Mutating a minibinder against a bacterial EthD family reductase

An arginine stands out on this site of a bacterial EthD family reductase, offering a binder both a positive charge and a long side chain to lie against. Our binder is a 92-residue miniprotein. Every structure and every verdict on binding here is computed, not measured.

Target sequence: MRGATVDISTQRTEHLMLKVYILSRRRSDLTHEQYMAHWQNVHAPLFSSQPDTKRYVRRYIQSHLTGDRPEGPVLGDVDGIVQLWFDDIDGFHAFANSPSYRNVIQPDEERFTDPAKCEYFFTTEHVIME

Starting binder: MKEKAEKLVELFEKMKEIDSDYTGPLNAFKQPAEDSIESGEYDVDDIELAINIFENVLKEAIDDGAAEEFIDVAKEAKEVMKQLYKEAKEAQ

Folding the sequences together gives this model.
């Protein structure tokens, strides 16, 4: 006869990694198509292949605009959204000060983004539902 | 393979001197070549990835009207990269 146990799961508490959002805006002299092409075909593979990216960045996701413009919601005007995960803020700083970032990634960002118009958000994820 | 990797380092540096706007990608191409020269190891997948990215950089440079000297050096570099890939693949 098998014993029945009541397994009560209320809310999952996860390790809180640092999640960085970057609301990215293109250089004023580029079309959105030129921005997207560089981001996907040049910047993304450069970013992901760098030694310091592999060392400090746990996850990298690009959110690409779909072009859908439903009625109702207020629609944002950014060109793209970057999502980066680090163990913590020290990992972010180590990456930001790394040779990979300074010598490869940052110079390439300047080829397609306007750094003065890119906004950074430092957040944690709290999973409410899966 | 070393001789071609040394040529690539030279060509990538020349491209950076002609147009510093490409410093990021060119550093990314140069460093693996330098590492391979030191180690004697040539990774086929790394070379293939570099060629694919380089072709996109070259296409952008052409579309953006980069200097003819830059484009000429880039085409030479692309050819050397393809030769290095072939040699590395045959040695695999």
């Amino acid at each position: 006869m098998r014993g029945a146990t009541v397994d009560i799961s209320t809310q999952r508490t996860e390790h809180l990694m640092l999640k960085v959002y970057i609301l990215s805006r293109r250089r004023s002299d580029l079309t959105h198509e030129q921005y997207m092409a560089h981001w996907q075909n040049v910047h993304a593979p450069l970013f992901s292949s760098q030694p310091d990216t592999k060392r400090y960045v746990r996850r990298y996701i690009q959110s690409h605009l779909t072009g859908d413009r439903p009625e109702g919601p207020v629609l944002g005007d950014v060109d793209g959204i970057v999502q980066l995960w680090f163990d913590d803020i020290d990992g972010f700083h180590a990456f930001a000060n790394s040779p990979s970032y300074r010598n490869v990634i940052q110079p390439d960002e300047e080829r397609f983004t306007d750094p003065a118009k890119c906004e950074y958000f430092f957040t944690t994820e709290h999973v409410i539902m899966e | 393979m070393k001789e071609k990797a040394e040529k690539l380092v030279e060509l990538f540096e020349k491209m950076k001197e002609i147009d510093s706007d490409y410093t990021g990608p060119l550093n990314a191409f140069k460093q693996p070549a330098e590492d391979s020269i030191e180690s004697g190891e040539y990774d086929v997948d790394d070379i293939e990835l570099a060629i694919n990215i380089f072709e996109n950089v070259l296409k952008e440079a052409i579309d953006d009207g980069a200097a003819e000297e830059f484009i000429d050096v880039a085409k030479e570099a692309k050819e050397v990269m393809k030769q290095l890939y072939k040699e590395a693949k045959e040695a695999q």

The arginine is the target's R111, on a mostly helical surface that includes H38, N41, D108 and the nonpolar V42, P45, L46 and V104. The binder meets it with Y22 in a loop, P25, N27 and A28 on helix 2, and I53, N56, V57 and E60 on helix 3. Each mutant is made from the best design so far, the parent.

1. We begin with P to T at position 25, where the proline rests against the target's L46 and D108. Compared with the parent, this mutation is predicted to reduce affinity, and it is dropped. The threonine hydrogen bonds to D108 but leaves L46. Although binder Y22 gains a hydrogen bond to target R111 and binder F29 reaches L46, these apparently do not replace the rigid, nonpolar ring.

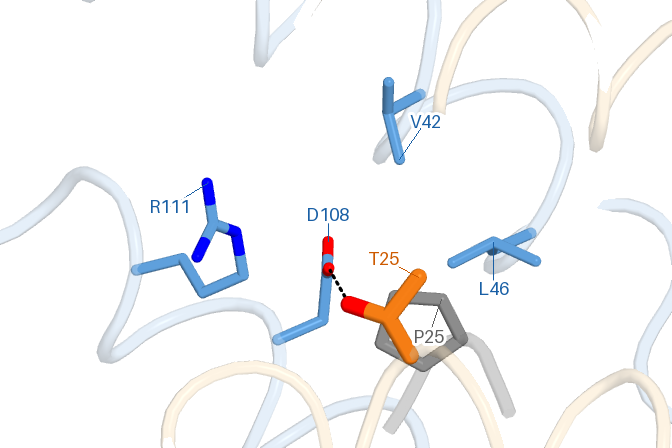
P to T at position 25, with the old side chain gray, the new one orange, and target V42, L46, D108 and R111 blue. These views use one predicted model apiece and draw its polar contacts as dashes; the text follows the consensus of the predictions, so the two can differ.

2. A to G at position 28 removes a methyl group that touches target V104. In its absence, modelled binding appears enhanced, and this mutant becomes the parent. The glycine only grazes target L46, Q50 and V104, while binder P25 and I53 lose their packing with L46. The contacts do not explain the gain.

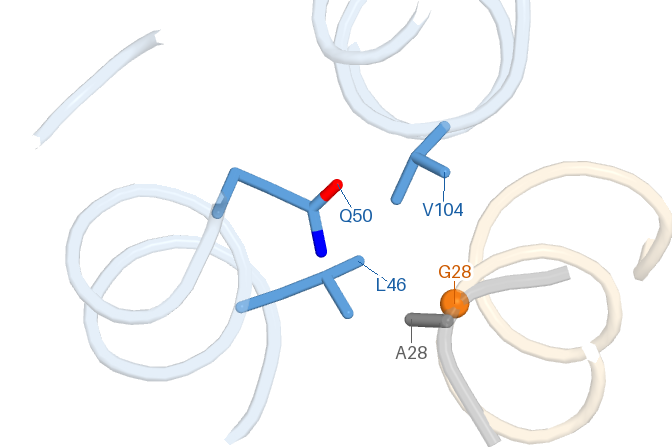
A to G at position 28, beside target L46, Q50 and V104.

3. D to P at position 21 comes with L to Q at position 49. The loop aspartate brushes target R111, and the helix 3 leucine skims target P45 and S49. So modified, the binder's predicted affinity falls steeply, and the parent stays. No reliable pose emerges. Proline may distort the loop, or glutamine may disturb the helix's packing.

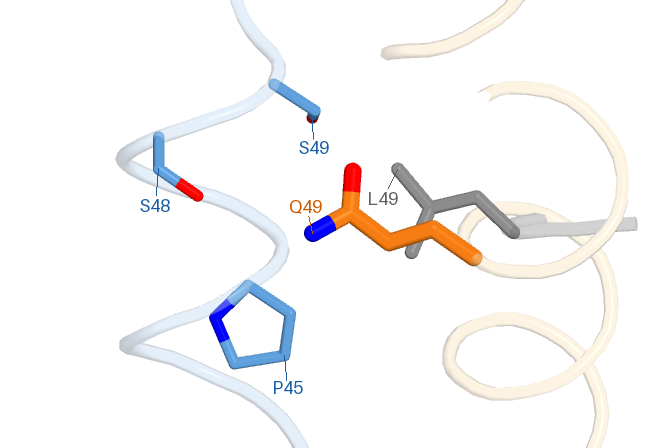
L to Q at position 49, near target P45, S48 and S49.

4. N to S at position 27 is paired with G to W at position 28. The asparagine hydrogen bonds to the backbone of target N103, and the glycine lies lightly against target L46, Q50 and V104. Set against the parent, this mutant's computed binding is far inferior, and it is discarded. Its placement is uncertain. I suspect tryptophan lacks room, though the shorter serine could also miss the backbone.

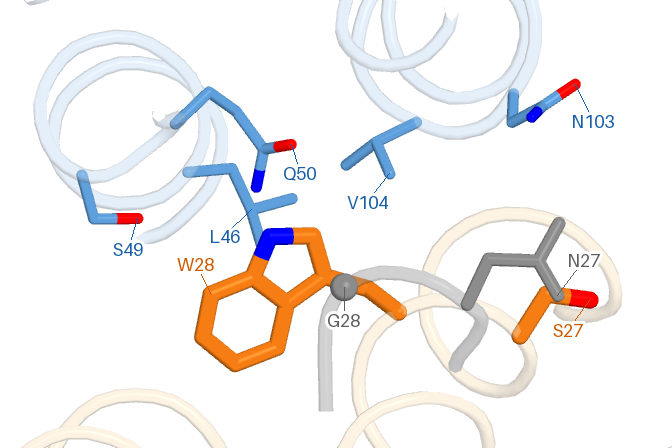
N to S at position 27 and G to W at position 28, with target L46, S49, Q50, N103 and V104.

5. Next are D to L at position 21, on the fringe of target R111, and E to A at position 60. The glutamate forms a salt bridge with R111 and both packs against and hydrogen bonds to target H38. With these mutations, the modelled complex seems much more loosely bound, so neither is kept. There is no dependable pose. Losing the glutamate's interactions is the likelier cause, but this pair cannot establish that.

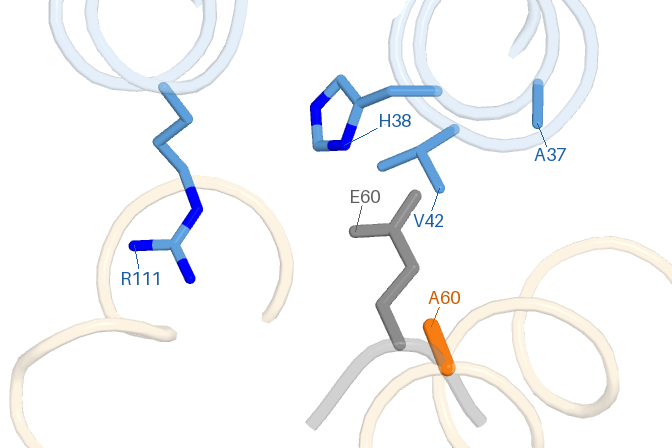
E to A at position 60, facing target A37, H38, V42 and R111.

6. I to N at position 53 replaces a side chain seated on target V42 and P45. Once it is made, the predicted interaction is severely undermined, and the parent stands. The binder has no convincing placement, probably because a polar amide is costly to bury against this nonpolar patch.

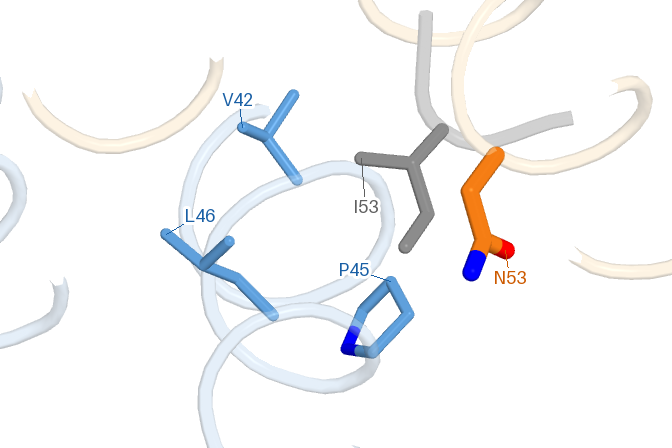
I to N at position 53, with target V42, P45 and L46.

7. Y to F at position 22 takes the hydroxyl off a ring lying against target R111. The mutation is predicted to roughly preserve affinity, and the parent keeps tyrosine. Phenylalanine still lies on R111, although binder I53 loses contact with target V42. The ring seems to matter more than its hydroxyl.

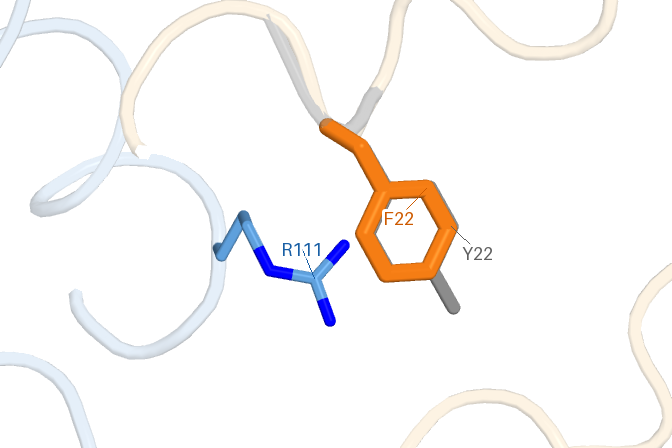
Y to F at position 22, next to target R111.

8. N to F at position 27 removes the amide bonded to the backbone of target N103, while G to A at position 28 restores a methyl where glycine only grazed the target. In their presence, computed binding appears greatly diminished, and both are dropped. Phenylalanine contacts target N103 and V104, and alanine meets V104. Binder P25 and I53 regain target L46, though I53 leaves target V42. The lost hydrogen bond and the return of the less favored alanine may both contribute.

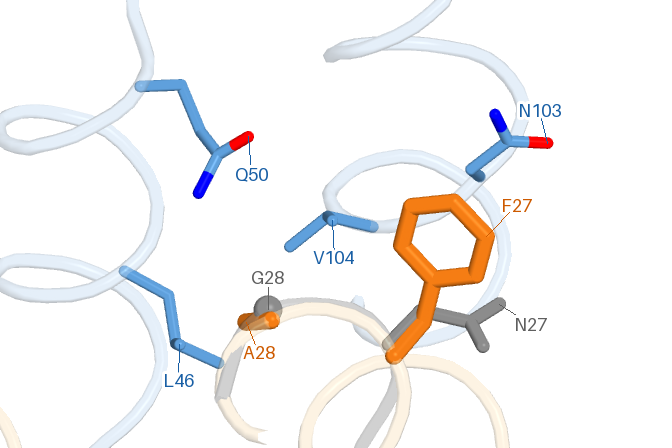
N to F at position 27 and G to A at position 28, with target L46, Q50, N103 and V104.

9. N to A at position 56 trims a residue that leans on target N41 and hydrogen bonds to its backbone. Through this change, predicted affinity holds about steady, and the parent is retained. Alanine still touches N41, which suggests that the hydrogen bond adds little.

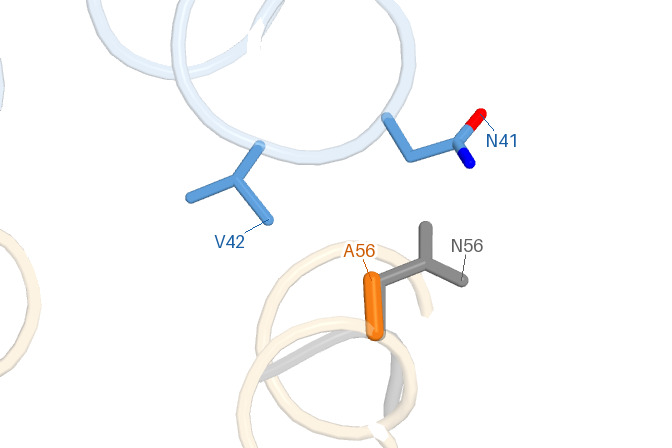
N to A at position 56, beside target N41 and V42.

10. N to V at position 56 alters the same partner of target N41, alongside D to Y at position 64, a helix 3 residue just within reach of target R111. Against the parent, modelled binding proves far inferior, and the mutant is set aside. Valine contacts target N41 and V42, tyrosine grazes target Q34, and binder P25 regains target L46. Since alanine was tolerated at 56, the missing hydrogen bond is an unlikely cause. A branched valine in the helix, or lost negative charge near R111, is more plausible.

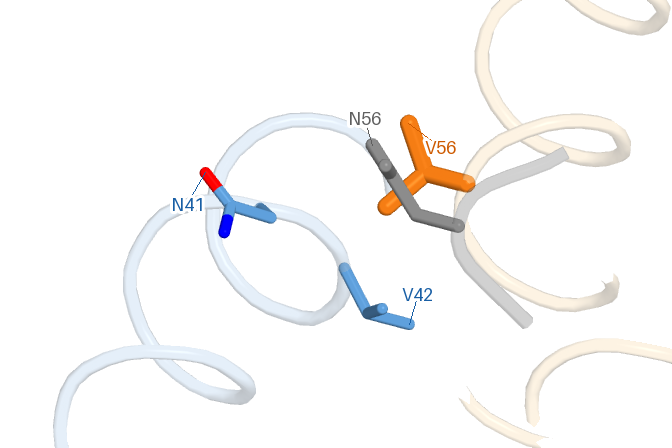
N to V at position 56, with target N41 and V42.

11. P to N at position 25 accompanies N to Y at position 56. In this parent, the proline rests on target D108 and R111, and the asparagine bonds to target N41. With both mutations, the predicted complex seems far more loosely bound, and the parent remains. Yet the new asparagine hydrogen bonds to D108 and R111, while tyrosine covers target A37, N41 and V42 and hydrogen bonds to N41. These contacts do not account for the loss, though replacing the proline was also unfavorable earlier.

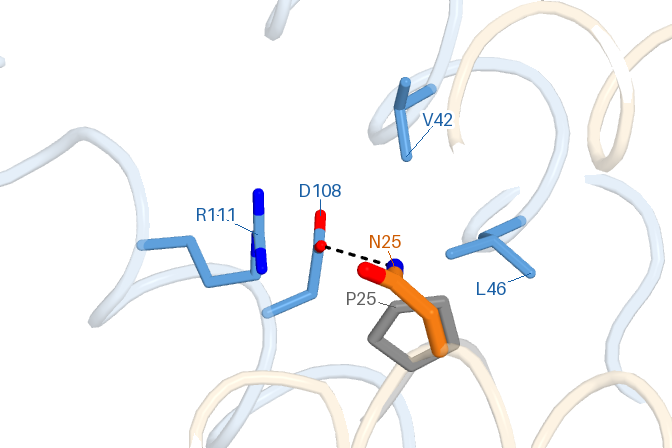
P to N at position 25, among target V42, L46, D108 and R111.

12. G to Y at position 24 and P to Y at position 25 change neighbors on helix 2. The glycine skims target N103, V104, P107 and D108, and the proline sits against D108 and R111. Once both are made, the computed interaction is badly weakened, and neither is carried forward. No trustworthy pose results, perhaps because the bulky rings keep the helix from approaching.

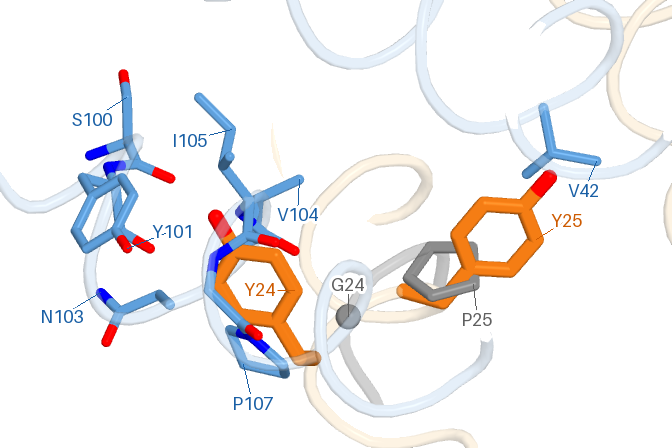
G to Y at position 24 and P to Y at position 25, overlaid on the parent's pose, with target residues including N103, V104 and P107.

13. E to R at position 60 reverses the charge that engages target H38 and R111. This is predicted to reduce affinity sharply, so glutamate stays. The binder cannot be placed with confidence, and repulsion from R111 is the natural inference.

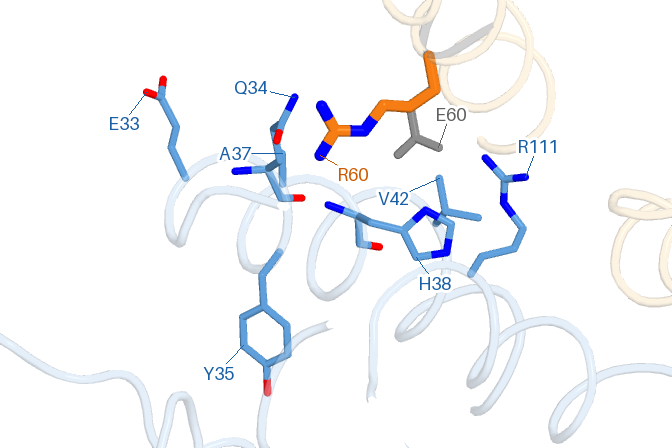
E to R at position 60, overlaid on the parent's pose, with target residues including Q34, H38 and R111.

14. D to E at position 21 and Y to W at position 22 enlarge loop residues that respectively brush and lie against target R111. In their presence, predicted binding appears enhanced, making this the new parent. The glutamate forms salt bridges with target R27 and R111, and tryptophan spans target H38 and R111. Binder D64 now pairs with R111 and P25 regains target L46, while I53 loses target V42. Either the longer acid or the broader ring could be responsible.

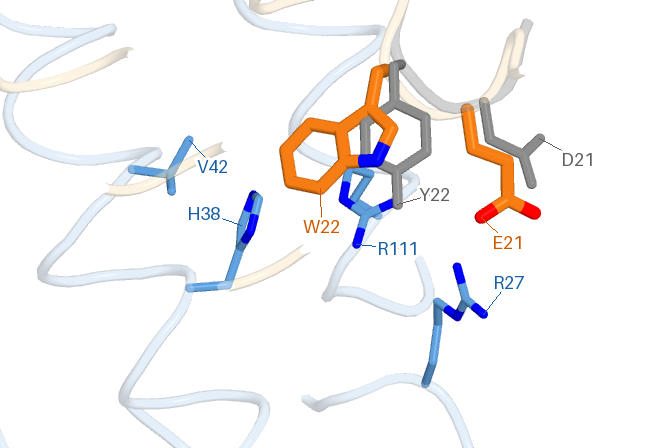
D to E at position 21 and Y to W at position 22, with target R27, H38, V42 and R111.

15. E to D at position 21 shortens the acid bridging target R27 and R111. With this reversion, computed affinity is essentially level, and the parent keeps glutamate. Aspartate scarcely reaches R111, so those salt bridges seem dispensable, pointing to tryptophan as the main source of the previous gain.

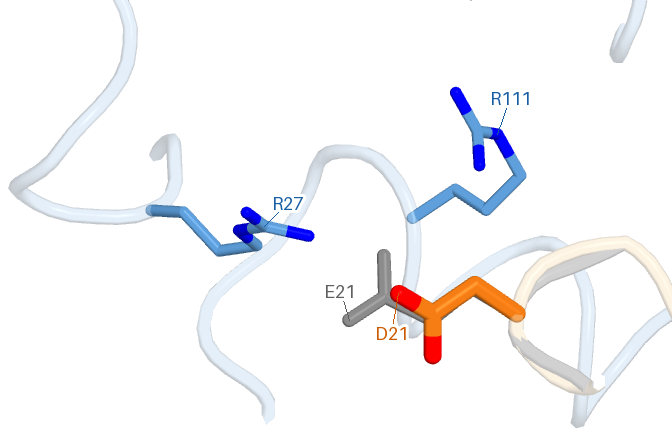
E to D at position 21, near target R27 and R111.

16. W to F at position 22 and E to Q at position 60 alter residues that each contact target H38 and R111. Set against the parent, this mutant is predicted to bind far less well, and it is not kept. It has no reliable pose. Phenylalanine earlier matched tyrosine, so I suspect that neutralizing the glutamate adds substantially to the cost of losing tryptophan, although the mutations are not separated here.

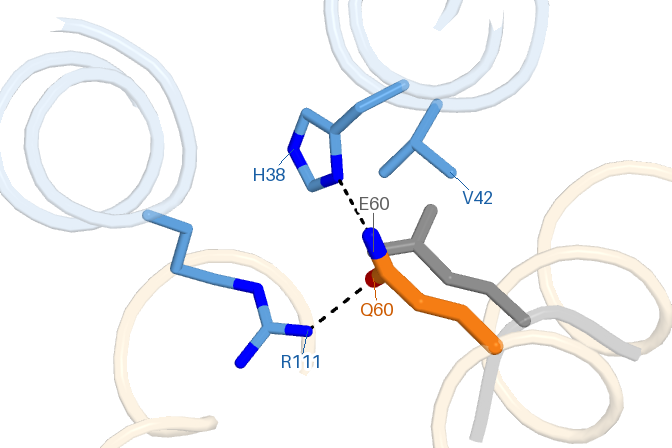
E to Q at position 60, with target H38, V42 and R111.

The best design is mutant 14, carrying D to E at position 21, Y to W at position 22 and A to G at position 28. It is predicted to bind far better than the starting binder, with a confidently modelled interface.

Final binder: MKEKAEKLVELFEKMKEIDSEWTGPLNGFKQPAEDSIESGEYDVDDIELAINIFENVLKEAIDDGAAEEFIDVAKEAKEVMKQLYKEAKEAQ

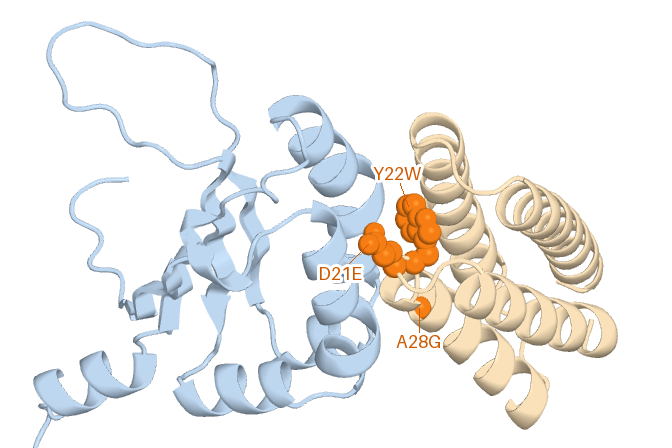
The whole final complex, with the target pale blue, the binder pale orange and side chains that differ from the start as orange spheres.

For this target, the predictions favor a broad aromatic ring at binder position 22, preferably tryptophan, and glutamate at 60, together engaging target H38 and R111. Acids at 21 and 64 also pair with R111, though either aspartate or glutamate serves at 21. On helix 3, they favor nonpolar I53 against target P45, with binder V57, never varied, covering target V42. Asparagine or alanine will do at 56. On helix 2, they favor proline at 25 and glycine at 28. Glycine at 24 and an asparagine at 27 bonded to the target backbone also look worth keeping, though that evidence comes only from paired mutations.

The predictions argue against positive charge at 60, a polar residue at 53 and, more tentatively, a neutral residue at 60 or bulky rings along the contact face of helix 2. Extra hydrogen bonds or salt bridges alone are no assurance of better predicted binding.